# A nanobody against an Ignavibacteria antitoxin, one substitution at a time

## The target's helical face and its acidic loop

The target is the antitoxin subunit of a toxin-antitoxin system from an unclassified Ignavibacteria; the sequence may be one domain of it.

Target sequence: MSKEIIAEKIDLILESISIIHERMSKINSADQFVSSPFGIMLLDSIVIRLQIIGEQTKGIDKLDKLLLPKFPSVEWNKIMRLRDLISHHYEDIDYEDIDYEIVFQICKNELPRLTNELQKIKLELRDT

The binder is a nanobody, a single antibody domain that reaches its target mainly through three loops, CDR1, CDR2 and CDR3.

Starting binder: EVQLQASGGGLVQAGGSLRLSCAASGSIDEFDYVAWYRQSPGKERELVAKSILGWKRYADSVKGRFTISNDAAKNTVDLQMNSLKPEDTAVYYCNAGYFDYGSDGSSRVNVWGQGTQVTVSS

A model of the two together, with the target as the first chain:
């Protein structure tokens, strides 16, 4: 499979993270996701981007099963399951069952590490 | 068929501790999510703690006091409850299941255990 396809998927992930970062800058706490219509719109927008991140990460792993394990500081299996996490939330009709605190934790704690590792992977693909 | 059995309830003094266990008939590591809920008389069932794909969330009323964890040796999902208060008195239920990746979207296996009574005296 082409290194170019993997690099394109990485770029989509990095773009989604950049968008999430901008939207996260509008709030200071997880409770703000559910305290106003504006916060709810941010949450909905962010979860779409998290689904893209999960889907593209799965795509990278399917194209080269040996690549992501070289960078073990990211728990890639959890990242690939982001769509399942989000779909569970979305399918619940009770809005209070949405795990917006978990979404906030992922955006604050996991996405910066994911960015750093994806940049390392891009450099490795260019060097080989 | 997967079955869940909650245990470990009892009577305890305020400030005390209890450990609840939820035993599964299949492997607990195969569940995508596990959760503990509780219900007091006259109230709706409320979330206490959940673990979804390894990410954990706690109700505000129990943060810092309760911990959800897996015990692979006993094949259980445990809820360690410390610094118990009379307000924690309830029937506690465990819940678990997994997502169906290959289906057309929304199928989930979702199983509830029998409840276990926790009573915290002042």
């Amino acid at each position: 499979m082409s290194k170019e396809i993997i690099a394109e998927k990485i770029d989509l992930i990095l773009e989604s993270i950049s968008i999430i970062h901008e939207r996260m800058s509008k709030i200071n706490s997880a409770d703000q996701f559910v305290s106003s219509p504006f916060g709810i719109m941010l949450l909905d927008s962010i979860v779409i981007r998290l689904q893209i991140i999960g889907e593209q990460t799965k795509g990278i792993d399917k194209l080269d099963k040996l690549l992501l394990p070289k960078f073990p500081s990211v728990e890639w299996n959890k990242i690939m399951r982001l769509r399942d996490l989000i779909s569970h939330h979305y399918e619940d009709i009770d809005y209070e069952d949405i795990d917006y605190e978990i979404v906030f934790q992922i955006c604050k704690n996991e996405l910066p590490r994911l960015t750093n590792e994806l940049q390392k992977i891009k450099l490795e693909l260019r060097d080989t | 068929e997967v079955q869940l059995q909650a245990s470990g309830g009892g009577l305890v003094q305020a400030g005390g501790s209890l450990r609840l266990s939820c035993a599964a008939s299949g492997s607990i590591d195969e569940f995508d999510y596990v959760a503990w809920y509780r219900q007091s008389p006259g109230k709706e069932r409320e979330l206490v703690a959940k673990s979804i794909l390894g990410w954990k969330r706690y109700a505000d009323s129990v943060k810092g006091r309760f911990t959800i964890s897996n015990d692979a040796a006993k094949n259980t999902v445990d809820l360690q409850m410390n610094s118990l208060k009379p307000e924690d008195t309830a029937v506690y239920y465990c819940n678990a299941g997994y997502f169906d990746y290959g289906s057309d979207g929304s199928s989930r296996v979702n199983v509830w255990g029998q409840g276990t009574q926790v009573t915290v005296s002042s």

Residues are numbered sequentially along each chain as shown. Every structure and every effect described here is computed, not measured: the effects rest on how a structure prediction model rates each interface.

The target's site is mostly helical. K78, R81, L82, D84, L85 and H88 line one stretch, and E101, I102, Q105, I106 and E110 another. Between them runs a loop carrying the acids E96, D97 and D99. In the starting model, the binder's W55 and L53 (CDR2) cover the greasy part of the helices, its D32 (CDR1) pairs with the target's R81, and its K50 and R57 (CDR2) pair with the target's D99. In CDR3, the binder's F99 and Y101 lie along D84, with F99 also against H88 and Y101 against R81.

## The CDR2 arginine beside the acidic loop

Problem: The first candidate makes four substitutions in the starting binder: Y33→R in CDR1, G54→A and R57→Y in CDR2, and Y101→L in CDR3. How does the set fare?

Solution: It is predicted to bind far worse, so the starting binder remains the running best. Before the change, R57 forms a salt bridge with the target's D99 and rests on I102, while Y101 hydrogen-bonds to R81. The model finds no reliable placement for the new version, so there are no new contacts to explain the loss, and no single substitution can be blamed.

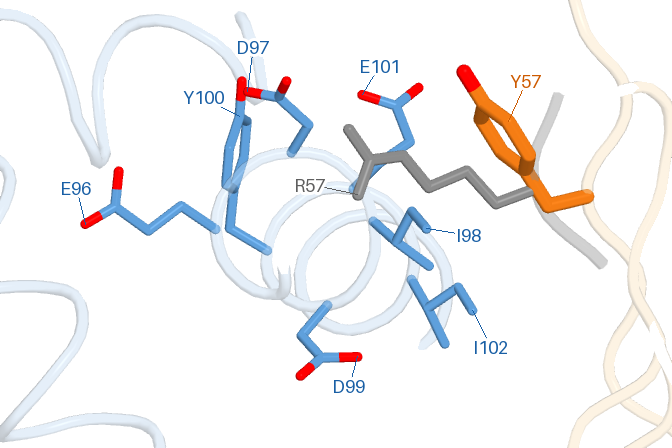
Close-up of R57→Y with target residues D99, E101 and I102 among those drawn; the old side chain is gray, the new one orange and the target blue. The close-ups each come from a single predicted structure, whose polar contacts are dashed; the text follows the consensus of the predictions, so the two can differ.

Problem: The next candidate pairs Y33→W in CDR1 with R57→M in CDR2. What happens when an uncharged, flexible side chain takes the arginine's place and a larger ring sits at 33?

Solution: The computed result is level with the running best, which is kept. M57 still touches the target's I102 but gives up D99 and its salt bridge. W33 settles on H88, where Y33 had no steady contact, and L53 gains D84 as the binder shifts. These new contacts may offset the lost charge pair.

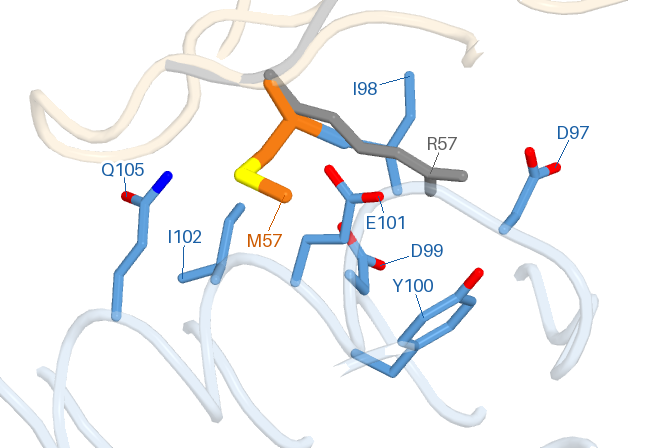
Close-up of R57→M, with target residues D99, E101 and I102 among those drawn.

Problem: Now R57→D reverses the charge in CDR2, and S106→R adds a positive charge in CDR3. Does the interface accept the pair?

Solution: No; this candidate is a far poorer predicted binder, and the running best does not change. R57 had been paired with the target's D99, while S106 had no steady contact. Once again the model gives no dependable pose. An acid at 57 would probably be repelled by the acidic loop, though the share owed to R106 is unknown.

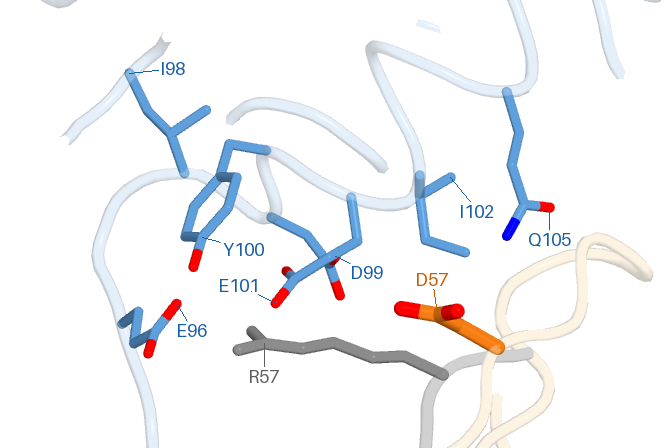
Close-up of R57→D, with target residues D99, E101 and I102 among those drawn.

## CDR1 and the start of CDR3 against the helix

Problem: Two aromatic residues become smaller and greasy: Y33→I in CDR1 and F99→L in CDR3. Is the loss of both rings tolerated?

Solution: The pair brings a predicted gain, and both substitutions carry forward into a new running best. L99 keeps F99's contacts with the target's D84 and H88 and adds L85. I33 now rests on D97, where Y33 had no steady partner. The binder also shifts, bringing D32 against R81 and L85 and moving I52 from L85 to I98. A likely reason is that leucine suits the greasy L85, but the two changes were not tested apart.

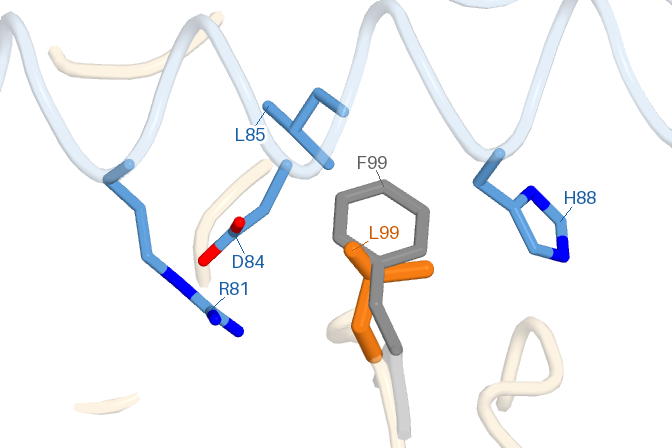
Close-up of F99→L, with target residues R81, D84, L85 and H88.

Problem: The same two positions trade their branched side chains: I33→L in CDR1 and L99→I in CDR3. Does the exact shape matter?

Solution: Hardly, by this prediction: the candidate comes out about even, and the running best stays. L33 still rests on the target's D97, and I99 still meets D84, L85 and H88. Only D32's packing against R81 is lost. Leucine and isoleucine are alike in size and greasiness, which probably explains the small effect.

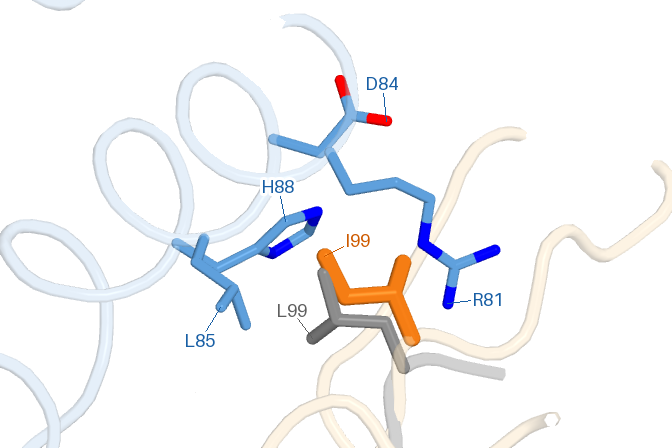
Close-up of L99→I, with target residues R81, D84, L85 and H88.

Problem: Four substitutions arrive together: Y58→H in CDR2, and L99→R, S106→T and R108→K in CDR3. Can position 99 carry a charge in this company?

Solution: The set is expected to hurt badly, and the running best is retained. Beforehand, L99 lies on the target's D84, L85 and H88, and R108 forms a salt bridge with D97. The changed binder has no trustworthy pose, so the cause stays open. One plausible factor is a charged side chain replacing a greasy one beside L85.

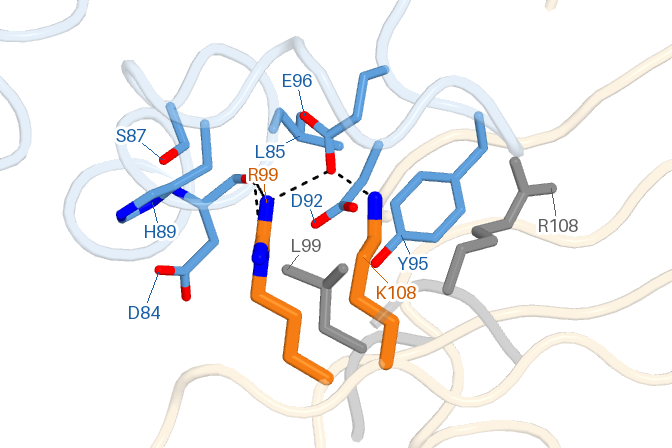
Close-up of L99→R and R108→K, with target residues D84, L85 and H89 among those drawn.

## The far side of CDR3 and the floor of CDR2

Problem: K56→F in CDR2 joins Y101→S, S106→G and R108→N in CDR3. What do these mostly smaller CDR3 side chains cost?

Solution: Little overall; the candidate is computed to match the running best, which stays in place. F56 keeps the hydrogen bond to the target's Q105, because the binder's backbone makes it. S101 loses the hydrogen bonds Y101 made to R81 and D84, and N108 swaps a salt bridge with D97 for a hydrogen bond to the backbone of H89. The binder moves: D32 leaves R81 and L85, I33 trades D97 for Y90, and I52 gains L85 and H88. The new contacts may balance the old.

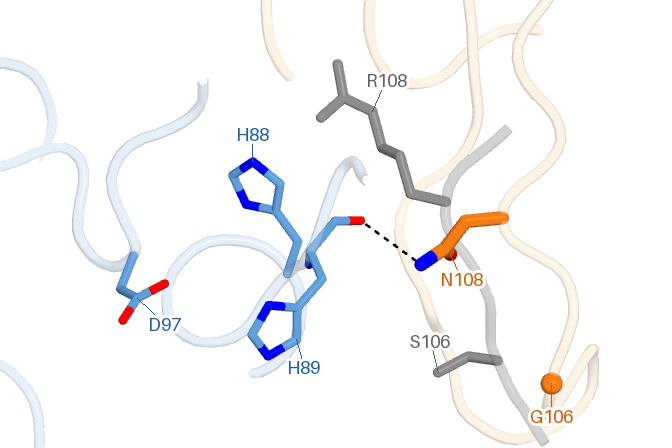
Close-up of R108→N and S106→G, with target residues H88, H89 and D97.

Problem: Two greasy residues are trimmed: F31→L in CDR1 and I52→V in CDR2. Does slimming them help or hurt?

Solution: The candidate is a better predicted binder, and both substitutions join the running best. The contacts do not explain why. Position 31 has no steady contact with the target before or after. V52 keeps the target's I102 but gives up I52's contacts with D97 and I98, and D32 no longer packs on R81.

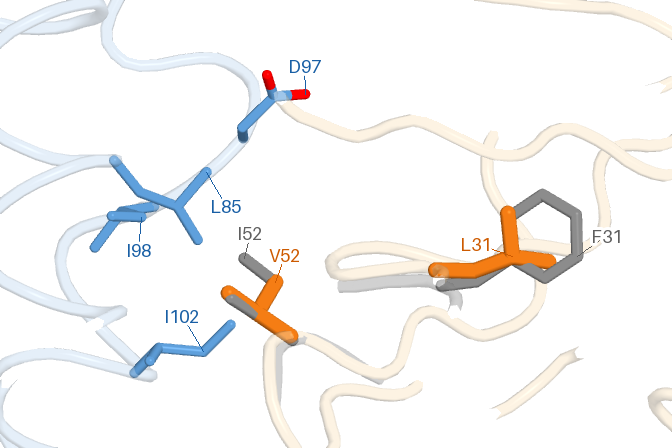
Close-up of I52→V and F31→L, with target residues L85, D97, I98 and I102.

Problem: The next candidate combines G54→V and R57→Y in CDR2 with S107→H and R108→H in CDR3. Can added bulk and aromatic rings stand in for two arginines?

Solution: Together they are computed to be strongly unfavorable, and the running best holds. R57 had salt bridges with the target's D99 and E101; Y57 only packs on E101 and I102. H108 gives up a salt bridge with D97 to lie on Y95, and H107 grazes H88 as S107 did. V54 gains E75 and K78, yet L53 loses its backbone hydrogen bond to K78, W55 loses its packing there, and K50 loses its salt bridge with D99. The bulk at 54 may be what displaces its neighbors.

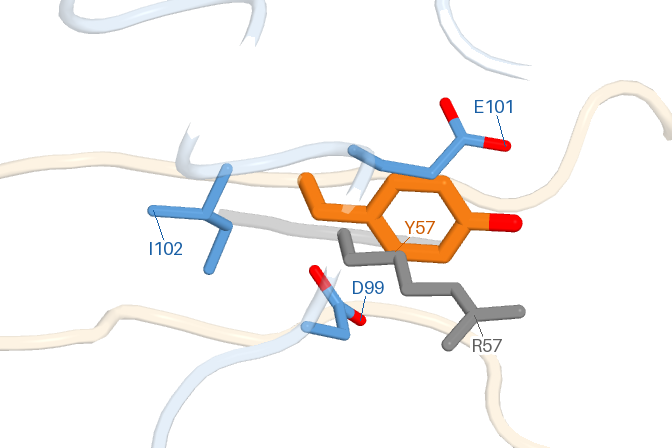
Close-up of R57→Y, with target residues D99, E101 and I102.

Problem: I33→V shortens the CDR1 side chain while L99→H puts a polar ring in CDR3. How does the helix receive them?

Solution: Poorly: this candidate is predicted to bind far worse, and the running best is unchanged. L99 had rested on the target's D84, L85 and H88, whereas H99 only brushes H88. V33 barely reaches D97, and the binder shifts. A polar ring is probably a weak substitute for leucine beside L85, though V33 may contribute to the loss.

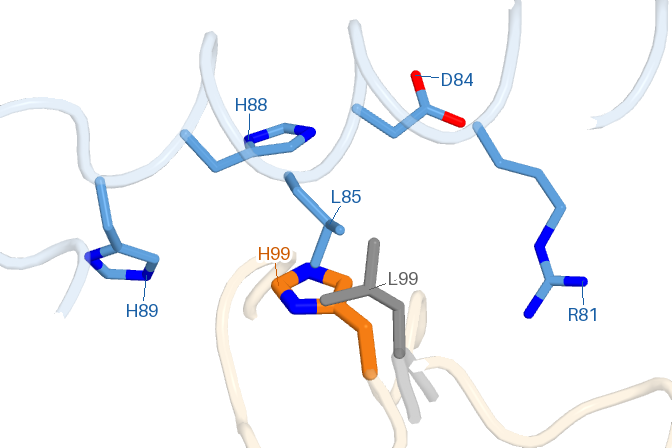
Close-up of L99→H, with target residues R81, D84, L85, H88 and H89.

## The CDR2 tip over the helices

Problem: W55→L in CDR2 comes with G97→A, S106→I and R108→L in CDR3. Does the site need its tryptophan?

Solution: The question stays open, because the candidate shows no clear predicted change and the running best is kept. W55 covers the target's K78, L82, I106 and E110 and hydrogen-bonds to E110; L55 reaches only I102 and I106. I106 of the binder packs on H88 and bonds to it through its backbone, while L108 loses R108's salt bridge with D97. The greasier CDR3 may be making up for a smaller residue at 55.

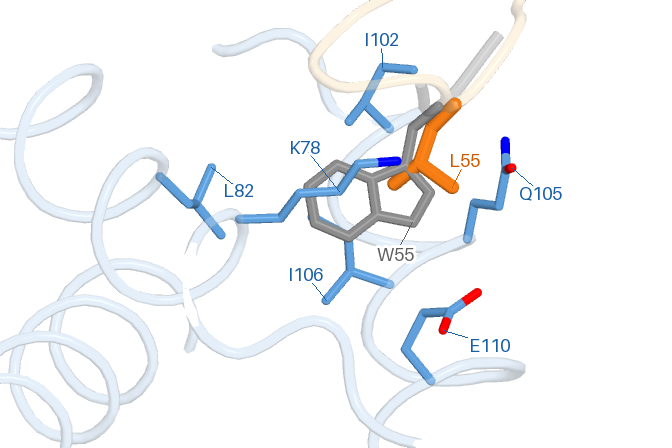
Close-up of W55→L, with target residues K78, L82, I102, Q105, I106 and E110.

Problem: L53→F in CDR2 adds a ring, and S106→T in CDR3 adds a methyl group. Is there room for both?

Solution: The pair is expected to hurt a great deal, and the running best stands. F53 keeps its backbone hydrogen bond to the target's K78 and its packing on R81 and L85, but leaves L82. T106 loses S106's hydrogen bond to H88. As the binder shifts, D32 leaves L85 and W55 loses its hydrogen bond to E110, while Y101 gains packing on D84. The larger ring may force this shift, though T106 changed with it.

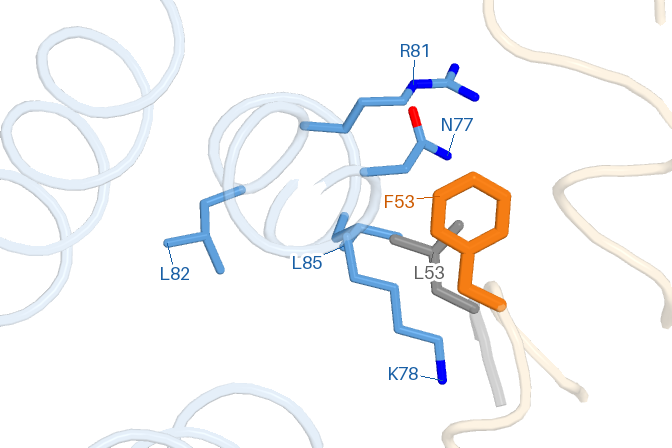
Close-up of L53→F, with target residues N77, K78, R81, L82 and L85.

Problem: Charges change in all three loops: D32→E in CDR1, R57→V in CDR2, and Y101→E and R108→L in CDR3. What is the net effect?

Solution: A predicted loss, so the running best remains. E32 does all that D32 did, pairing with the target's R81 and resting on L85. V57 keeps E101 and I102 of the target but has no salt bridges, K50 loses its own with D99, and L108 exchanges D97 for packing on H89. The binder's new E101 pairs with R81 but drops Y101's hydrogen bond to D84. An acid so near D84 is probably unwelcome, but it is not isolated here.

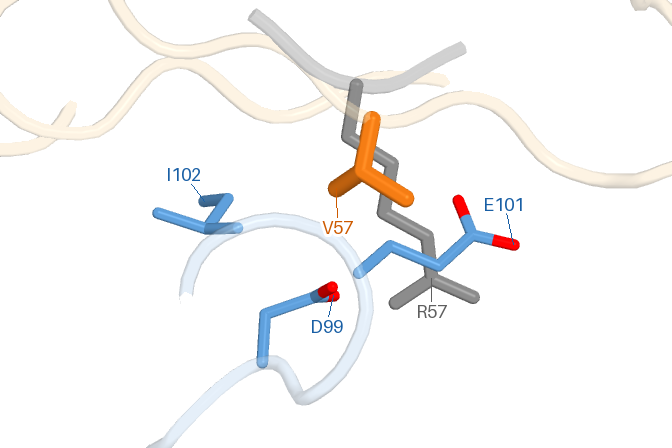
Close-up of R57→V, with target residues D99, E101 and I102.

## The end of CDR3 along the helix and loop

Problem: K56→I in CDR2 is combined with S106→I, S107→R and R108→L in CDR3. Can greasy contacts replace polar ones at the end of CDR3?

Solution: This set is computed to be favorable, and all four substitutions enter the running best. The binder's I106 packs on the target's D84 in place of S106's hydrogen bond to H88. L108 lies on H88 and D97, giving up R108's salt bridge with D97 and its hydrogen bond to H89. I56 keeps the backbone hydrogen bond to Q105, and R107 only grazes H88. K50 loses its salt bridge with D99 and L99 its contact with H88, while Y101 gains packing on D84. Greasy packing by I106 and L108 may outweigh the lost polar contacts, but the four were never separated.

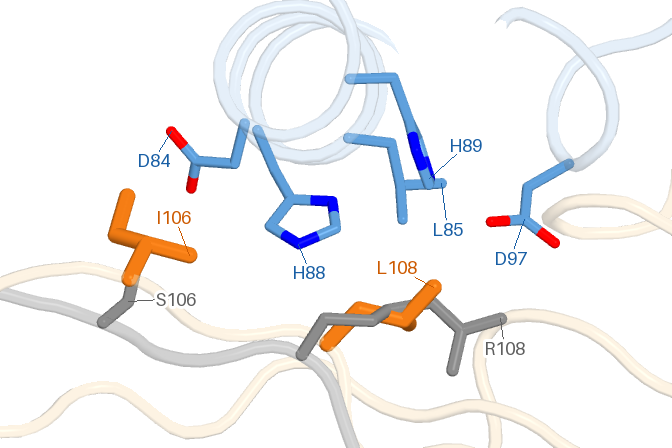
Close-up of R108→L and S106→I, with target residues D84, L85, H88, H89 and D97.

Problem: G54→Y in CDR2 and I106→F in CDR3 both add an aromatic ring. Does more surface mean a better fit?

Solution: Not here: the candidate is predicted to bind worse, and the running best is kept. Y54 packs on the target's E75, K78 and E110 and hydrogen-bonds to E110, and F106 adds H88 to D84. In exchange, L53 loses its backbone hydrogen bond to K78, and W55 loses both its packing on K78 and its hydrogen bond to E110. Y54 probably crowds W55 out of its place.

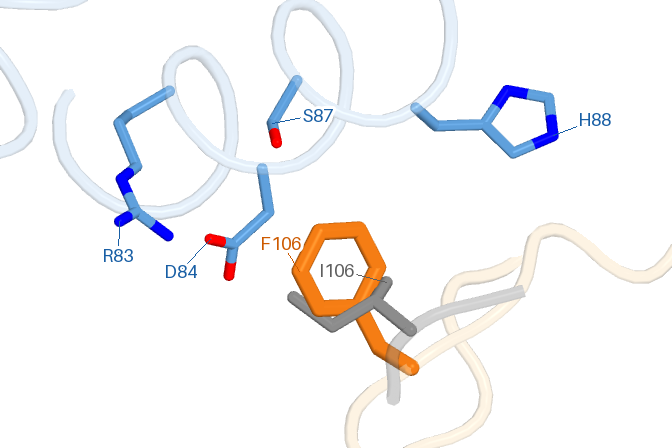
Close-up of I106→F, with target residues R83, D84, S87 and H88.

## The whole interface and what it asks for

The overall best is the candidate that brought in I56, I106, R107 and L108, on top of I33, L99, L31 and V52. It is predicted to bind far better than the starting binder, though confidence in its modelled interface is only moderate.

Final binder: EVQLQASGGGLVQAGGSLRLSCAASGSIDELDIVAWYRQSPGKERELVAKSVLGWIRYADSVKGRFTISNDAAKNTVDLQMNSLKPEDTAVYYCNAGYLDYGSDGIRLVNVWGQGTQVTVSS

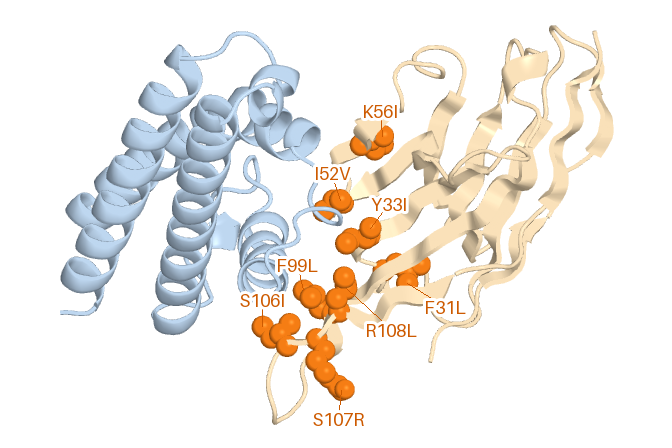
The whole final complex, with the target pale blue, the binder pale orange and the side chains that differ from the start shown as orange spheres.

For this target, the predictions favor a greasy center with charges matched around it. Position 99 wants a mid-sized greasy side chain against D84 and L85: leucine and isoleucine do about equally well, while both sets with arginine or histidine there fall far behind. Position 33 accepts isoleucine or leucine beside D97.

In CDR2, L53 and W55 cover the helices. Phenylalanine at 53 came with a large predicted loss, alongside another change. Leucine at 55 cost nothing clear, but in mixed company, so the need for tryptophan is unproven. Glycine at 54 is the safer choice, since every set that replaced it fared worse, and valine and tyrosine there disturbed L53 and W55.

Charge matters at the edges. An acid at 32 suits the target's R81. Arginine at 57 suits D99 and E101: no replacement improved on it, though methionine held level alongside W33. An acid there is best avoided. Tyrosine at 101 bonds to both R81 and D84, and none of its replacements brought a gain.

At the end of CDR3, isoleucine at 106 with leucine at 108 belongs to the best design, but the same pair gave no clear gain alongside L55 and A97, so its value depends on its surroundings. Position 56 holds Q105 through its backbone, which leaves its side chain freer to vary.